Interviewer: The target, a Desulfobacterales histidine kinase or perhaps one domain of it, reads: MENIDDLKKRLEVLGDKIREVKKRLPAHSVKPHQLMSLFELEDEYDDVLLKIRKIKQGQQGGRTTTTT

The starting binder, a nanobody, reads: QVQLQESGGGLVQPGGSLRLSCAASGFTVGLVTMGWFRQAPGKEREFVAASNSRRGSANYADSVKGRFTISTDNAKNTVYLQMNSLNSGDTAVYYCAAVYTDDYGVTDPSEYDYWGQGTQVTVSS

Computed backbone of the complex, before any changes:
């Protein structure tokens, strides 16, 4: 089960990992495995953002109003 | 336990400057879209500025573009709004807001999850 609070906590963990990877990147001559690690983390971050957006859209679901 | 606390408001003469601060706790400002909104008496809350550090960009309302600058200090987990060339139309309560998204084009207040309590800015002679 994915609730919004757990997803936000996951984003904070991913953000910390992304920051640590970026700190270790050299100013030049970045190696391929360093880029792949960063891309995988950024991709997971974007996936979690999408999950949050979908949950919020479901919580904002439309109402049906009956008119006489 | 997310908290946003605005500060730096006050009374200023036309043409003056103020810098508002928004100290955040319970989340990292660099991971969300941060926004500034304002509400004048008798009006609805309106968009002022938003930024997202992952995207490295900011969005401004037309009425403040060129005069206001949003910025962040990730070490202090704080967002700023530098307001220059202030005029009477800028008098309002200013609110800091946040939402987990990478979209900095979010200008509707209903898109933001977290809000501060506001700080008053008054531009008058």
């Amino acid at each position: 089960m994915e609730n919004i609070d757990d997803l936000k906590k996951r984003l904070e963990v991913l953000g910390d990992k992304i920051r640590e990877v970026k700190k270790r990147l050299p100013a030049h001559s970045v190696k391929p495995h360093q880029l792949m690690s960063l891309f995988e983390l950024e991709d997971e971050y974007d996936d979690v953002l999408l999950k949050i957006r979908k949950i919020k859209q479901g919580q904002q679901g439309g109402r049906t109003t009956t008119t006489t | 336990q997310v908290q946003l606390q605005e500060s730096g408001g006050g009374l200023v003469q036309p043409g003056g400057s103020l810098r508002l601060s928004c100290a955040a706790s319970g989340f990292t400002v660099g991971l969300v879209t941060m926004g500034w909104f304002r509400q004048a008496p008798g009006k609805e809350r309106e968009f002022v500025a938003a930024s997202n550090s992952r995207r490295g960009s900011a969005n401004y309302a037309d009425s403040v573009k060129g005069r206001f600058t949003i910025s962040t200090d990730n070490a202090k987990n704080t967002v700023y709004l530098q307001m220059n060339s202030l005029n009477s139309g800028d008098t309002a309560v200013y609110y800091c807001a946040a939402v987990y998204t990478d979209d900095y084009g979010v200008t509707d207040p209903s898109e933001y999850d977290y809000w501060g309590q506001g700080t008053q800015v008054t531009v008058s002679s």

Where do they meet?

Designer: On a helical surface of the target, including basic Lys8 and Lys56, acidic Glu12, Glu42 and Asp46, and the more hydrophobic Leu11, Tyr45 and Leu49. Numbering is sequential along each chain. Every structure here, and every rise, fall or tie in binding, is computed rather than measured.

Interviewer: In the first trial, is F27W+Y100P bad news for binding?

Designer: Yes, very bad news, as predicted. Binder Tyr100, in CDR3, rests against target Lys8 and Leu11 and hydrogen-bonds to Glu12, which binder Phe27 only grazes. The variant has no reliable placement. Proline cannot replace tyrosine's aromatic ring or hydroxyl, though either swap could be responsible.

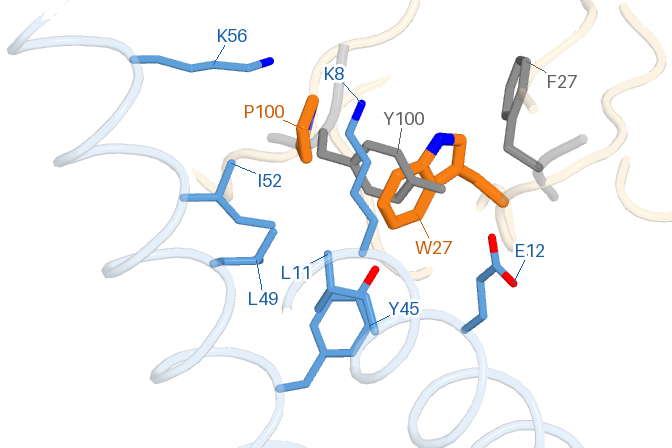
F27W+Y100P, with old side chains gray, new ones orange, and target residues, including Lys8, Leu11 and Glu12, blue. Dashes in these pictures mark polar contacts in a single prediction; a bond that most other predictions lack is treated as absent in the text.

Interviewer: Is Y114M a gain, a loss or neutral?

Designer: A predicted loss. Tyr114 in CDR3 hydrogen-bonds to target Lys8. Methionine is a poor partner for that bond, which may explain why the docking becomes uncertain.

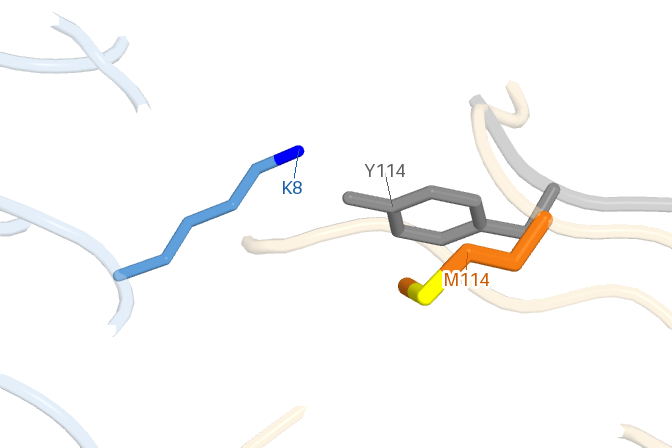
Y114M beside target Lys8.

Interviewer: I need something at least as good as the parent sequence, the best so far. Does T101I clear that bar?

Designer: No, it is predicted to fall far short. Thr101 in CDR3 only brushes target Leu49, yet isoleucine leaves no convincing complex. So light a contact doesn't explain the drop.

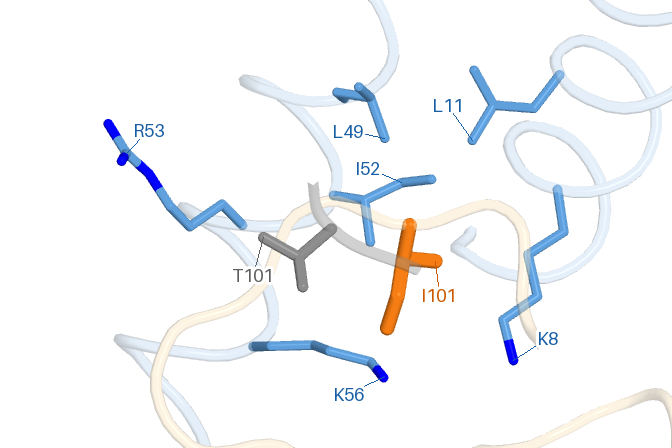
T101I with target residues including Leu49, Ile52 and Arg53.

Interviewer: Is binding lower or higher after L31S+Y100F?

Designer: Much lower in the prediction, with no settled pose. Leu31 in CDR1 nestles against target Glu12, Gly15 and Tyr45. Serine offers less nonpolar surface, while phenylalanine lacks the hydroxyl that suits binder Tyr100 to target Glu12. Either loss could matter.

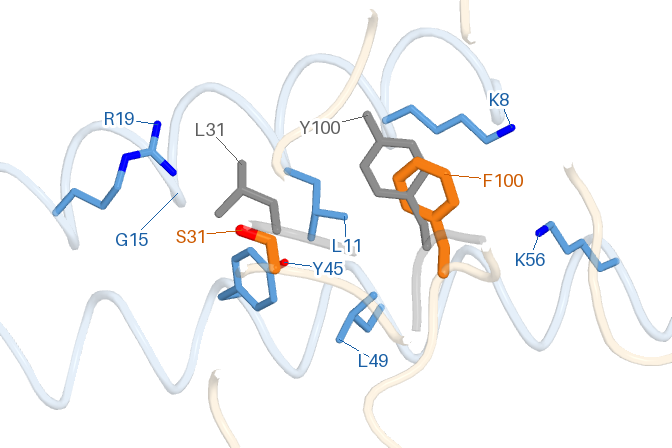
L31S+Y100F with target residues including Leu11, Gly15 and Tyr45.

Interviewer: How does G30S+S57G look?

Designer: Promising: predicted binding improves, and this becomes the parent sequence. In CDR1, Ser30 lightly meets target Arg19, where glycine has no lasting contact. Position 57 in CDR2 has none either way. Neither swap can take sole credit.

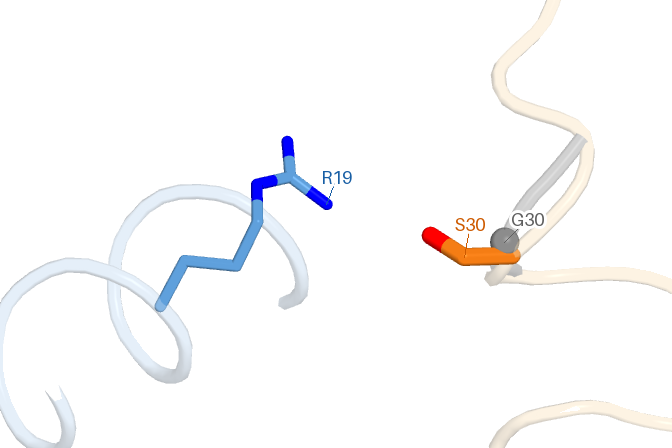
G30S beside target Arg19.

Interviewer: Is S53E bad news?

Designer: Yes, computed binding weakens. Neither serine nor glutamate at this CDR2 position steadily engages the target. Binder Arg54 even gains a hydrogen bond to the backbone of target Glu42, so the contacts leave the decline unexplained.

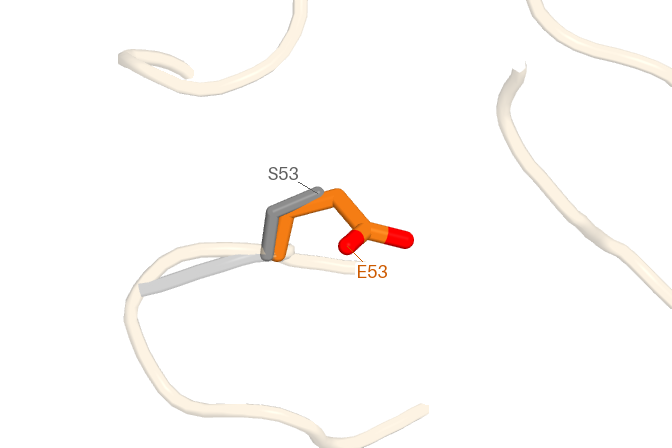
S53E, with no target residue near enough to draw.

Interviewer: How would you label G56S: gain, loss or neutral?

Designer: Loss, by the prediction. Neither residue at this CDR2 position holds a target contact. Glycine may allow a loop shape that serine resists.

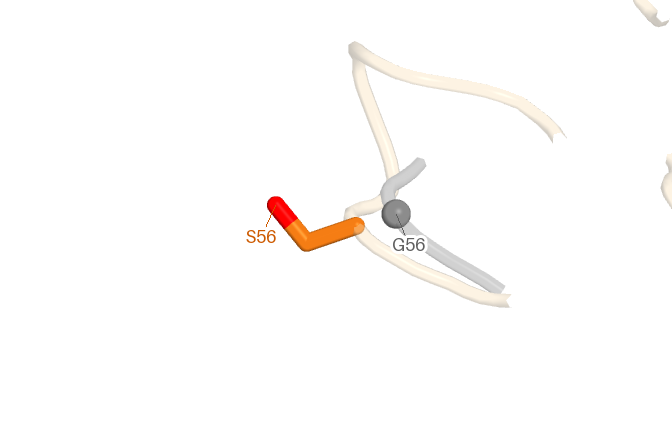
G56S, with no target residue in drawing range.

Interviewer: Does D102E+Y114V at least match the parent sequence?

Designer: No, its expected binding is far weaker, and its placement unresolved. Asp102 in CDR3 lies against target Leu49, near the similarly negative Asp46. Glutamate keeps that charge on a longer arm, and valine's side chain cannot reproduce binder Tyr114's hydrogen bond to target Lys8. Their effects aren't separated.

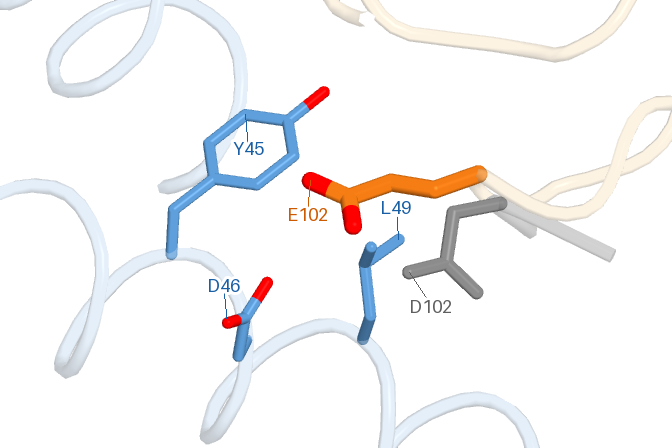
D102E with target Tyr45, Asp46 and Leu49.

Interviewer: Does Y100T lower or raise binding?

Designer: It lowers predicted binding sharply, leaving no dependable pose. This trial isolates binder Tyr100. Threonine keeps a hydroxyl but is probably too short to cover target Lys8 and Leu11 while reaching Glu12.

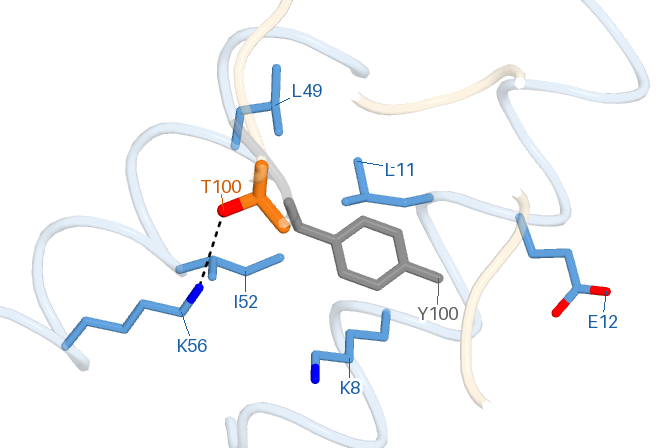
Y100T with target residues including Lys8, Leu11 and Glu12.

Interviewer: What is the outlook for L31F+R54N?

Designer: Poor: modelled binding deteriorates greatly, with no clear docking. Arg54 in CDR2 forms salt bridges with target Glu42 and Asp46 and leans on Tyr45. Neutral asparagine cannot make those bridges, and phenylalanine may crowd binder Leu31's spot beside target Gly15. Both could contribute.

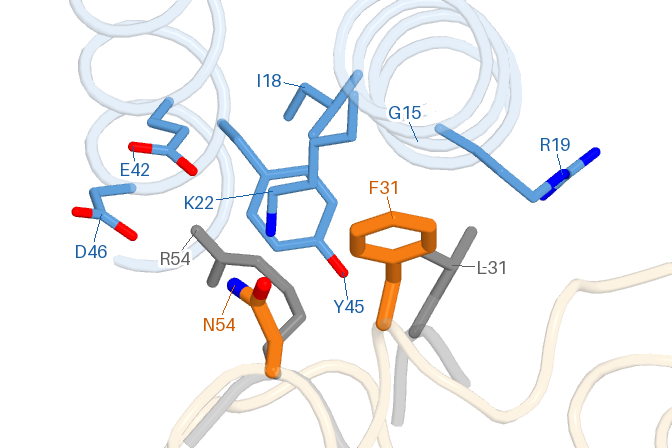
L31F+R54N with target residues including Gly15, Glu42, Tyr45 and Asp46.

Interviewer: Does E111M spell trouble?

Designer: Yes, predicted binding drops. Glu111 in CDR3 skims target Lys56, and so does methionine. Losing a negative charge near that lysine is a plausible cause.

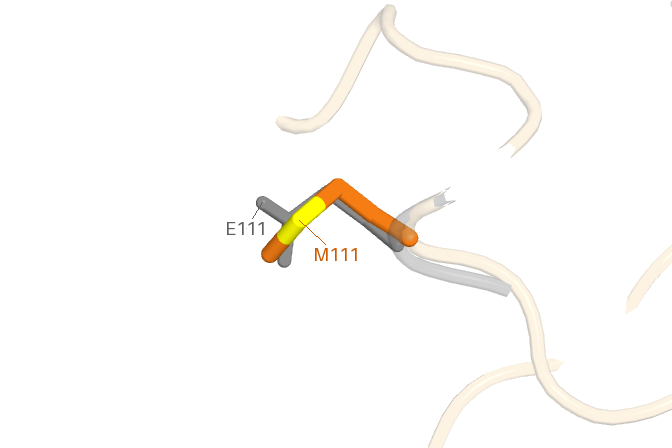
E111M, with no target residue close enough to show.

Interviewer: Gain, loss or neutral for V99P+Y114Q?

Designer: A large predicted loss, without a trustworthy pose. Val99 in CDR3 has only marginal contact with target Lys56. Proline might distort the loop, and glutamine might not replace binder Tyr114 at target Lys8, but the pair hides their separate effects.

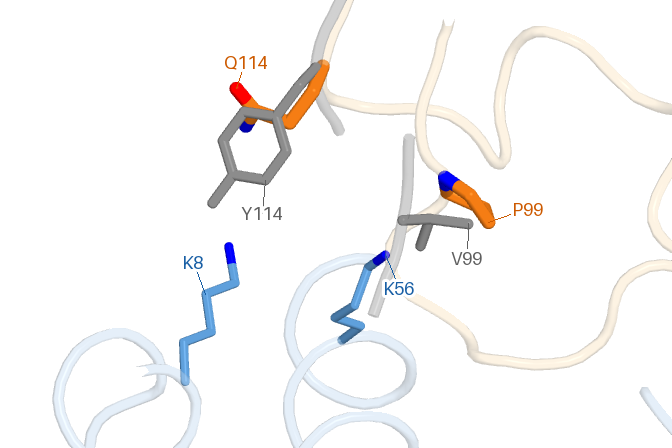
V99P+Y114Q laid onto the earlier design's pose, with target Lys8 and Lys56.

Interviewer: Does V32T clear the parent sequence's bar?

Designer: Yes, and it is predicted to surpass it, so V32T joins G30S+S57G in the parent sequence. This CDR1 swap trades a methyl for a hydroxyl. Neither residue steadily touches the target, so contacts don't explain the gain.

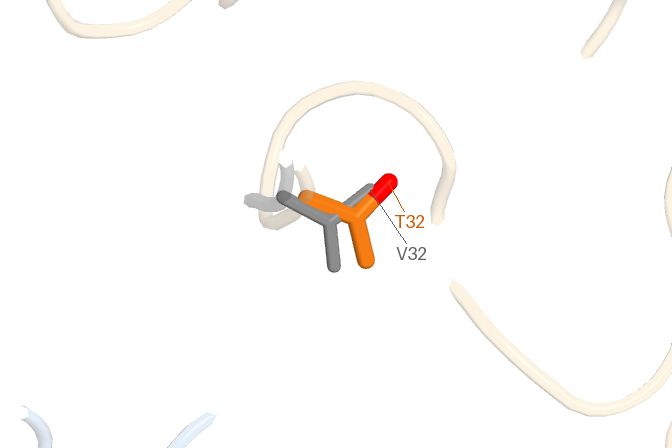
V32T, with no target residue near enough to draw.

Interviewer: On this parent sequence, is binding lower or higher after S53E?

Designer: Neither; the prediction is essentially the same, and the swap isn't kept. Binder position 53 again lacks a stable contact with either side chain. Its earlier cost may depend on the surrounding sequence.

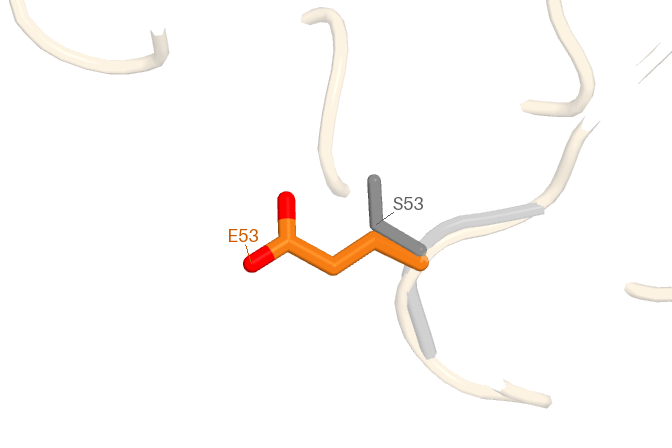
S53E, with no target residue within drawing distance.

Interviewer: How does Y100I+D102Y look?

Designer: Poor: expected binding falls steeply, and no credible complex emerges. Replacing binder Asp102 removes a like charge near target Asp46, but isoleucine gives up Tyr100's ring and its hydrogen bond to target Glu12. That loss may dominate, as Y100T suggests, though D102Y alone is untested.

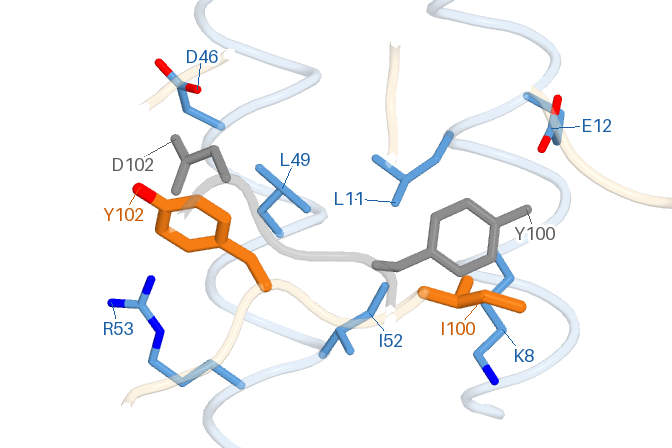
Y100I+D102Y laid onto the earlier design's pose, with target residues including Glu12, Asp46 and Leu49.

Interviewer: Is F27V+R54K bad news?

Designer: Yes, predicted binding is far worse. Binder Lys54 keeps the salt bridge to target Asp46 but not Glu42, and binder Val27 loses a faint contact with target Glu12. The nanobody shifts: its Thr28 and Leu31 let go of Glu12, its Gln1 bonds there instead, and its Asn74 and Asn77 meet target Arg19. Arginine's broad tip may span both acids better, although F27V could share the blame.

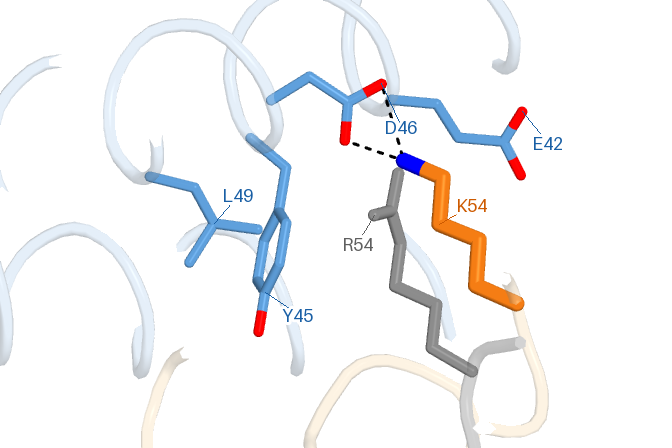
R54K with target Glu42, Tyr45, Asp46 and Leu49.

Interviewer: Would you call T28I a gain, a loss or neutral?

Designer: A large computed loss. Thr28 in CDR1 hydrogen-bonds to target Glu12 through both backbone and side chain. Isoleucine instead settles against target Ile18 and Arg19 in a shifted pose. Binder Leu31 trades target Glu12 and Gly15 for Ile18, and binder Arg54 loses target Glu42, although binder Tyr114 gains a bond to Glu12. Threonine's hydroxyl probably helps keep the interface aligned.

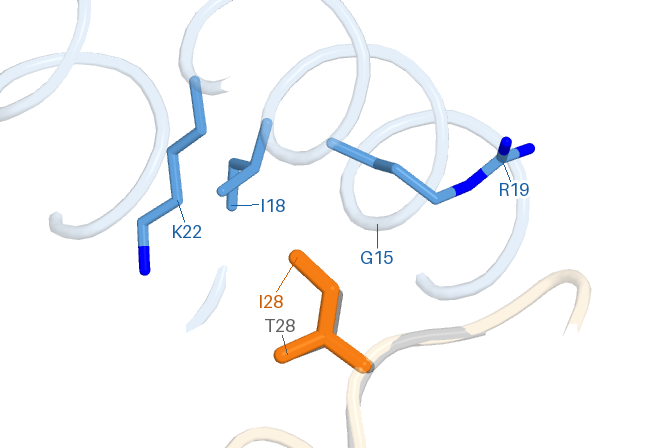
T28I, with the old binder laid onto the new pose, near target Gly15, Ile18, Arg19 and Lys22.

Interviewer: Is A58T+V99Y at least as good as the parent sequence?

Designer: Yes, it is predicted to be better, and both swaps are kept. Position 58 in CDR2 has no steady contact before or after, and binder Tyr99, like valine, only grazes target Lys56. Binder Glu111 gains a backbone hydrogen bond to that lysine, perhaps through a CDR3 adjustment, but neither swap is isolated.

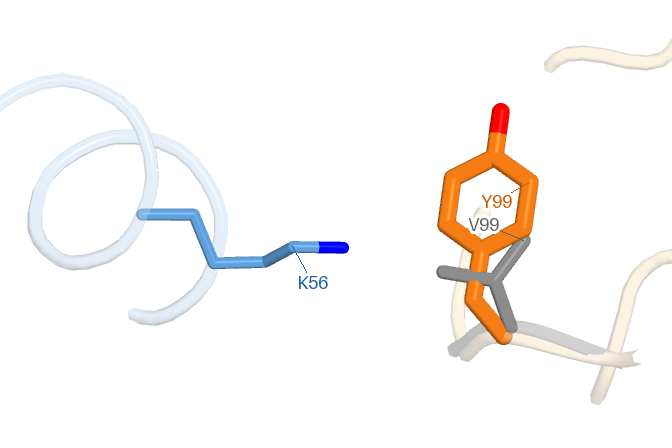
V99Y beside target Lys56.

Interviewer: Which design is best overall?

Designer: The one carrying G30S+V32T+S57G+A58T+V99Y, predicted to bind far better than the start, with a confidently modelled interface: QVQLQESGGGLVQPGGSLRLSCAASGFTVSLTTMGWFRQAPGKEREFVAASNSRRGGTNYADSVKGRFTISTDNAKNTVYLQMNSLNSGDTAVYYCAAYYTDDYGVTDPSEYDYWGQGTQVTVSS

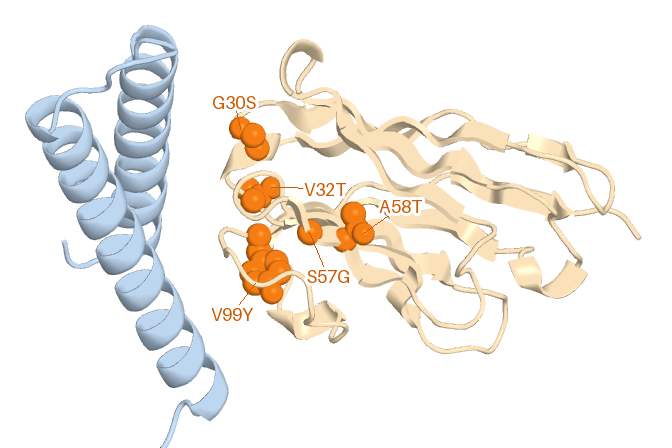
The final complex, target pale blue and binder pale orange, with side chains that differ from the start as orange spheres.

Interviewer: What does this target want from a binder?

Designer: The predictions favor keeping the central contacts. Target Glu12 suits hydrogen-bond donors: the binder's small Thr28 and aromatic Tyr100, whose ring also covers target Lys8 and Leu11. Binder Leu31 supplies a medium-sized nonpolar group at target Gly15 and Tyr45, and binder Arg54 a broad positive charge for Glu42 and Asp46, though those two positions change only in paired swaps.

They also favor acidic side chains near the target's lysines. In the final design, binder Asp113 forms salt bridges with target Lys8 and Lys56, while binder Glu111 hydrogen-bonds to target Lys56 and Gln60.

On the binder, they argue against isoleucine at 28 or 101, serine at 56, and replacing Tyr100 or Tyr114, even though Tyr114's bond to target Lys8 is not among the final contacts. The predicted gains all come from positions with little or no direct contact, around a preserved core.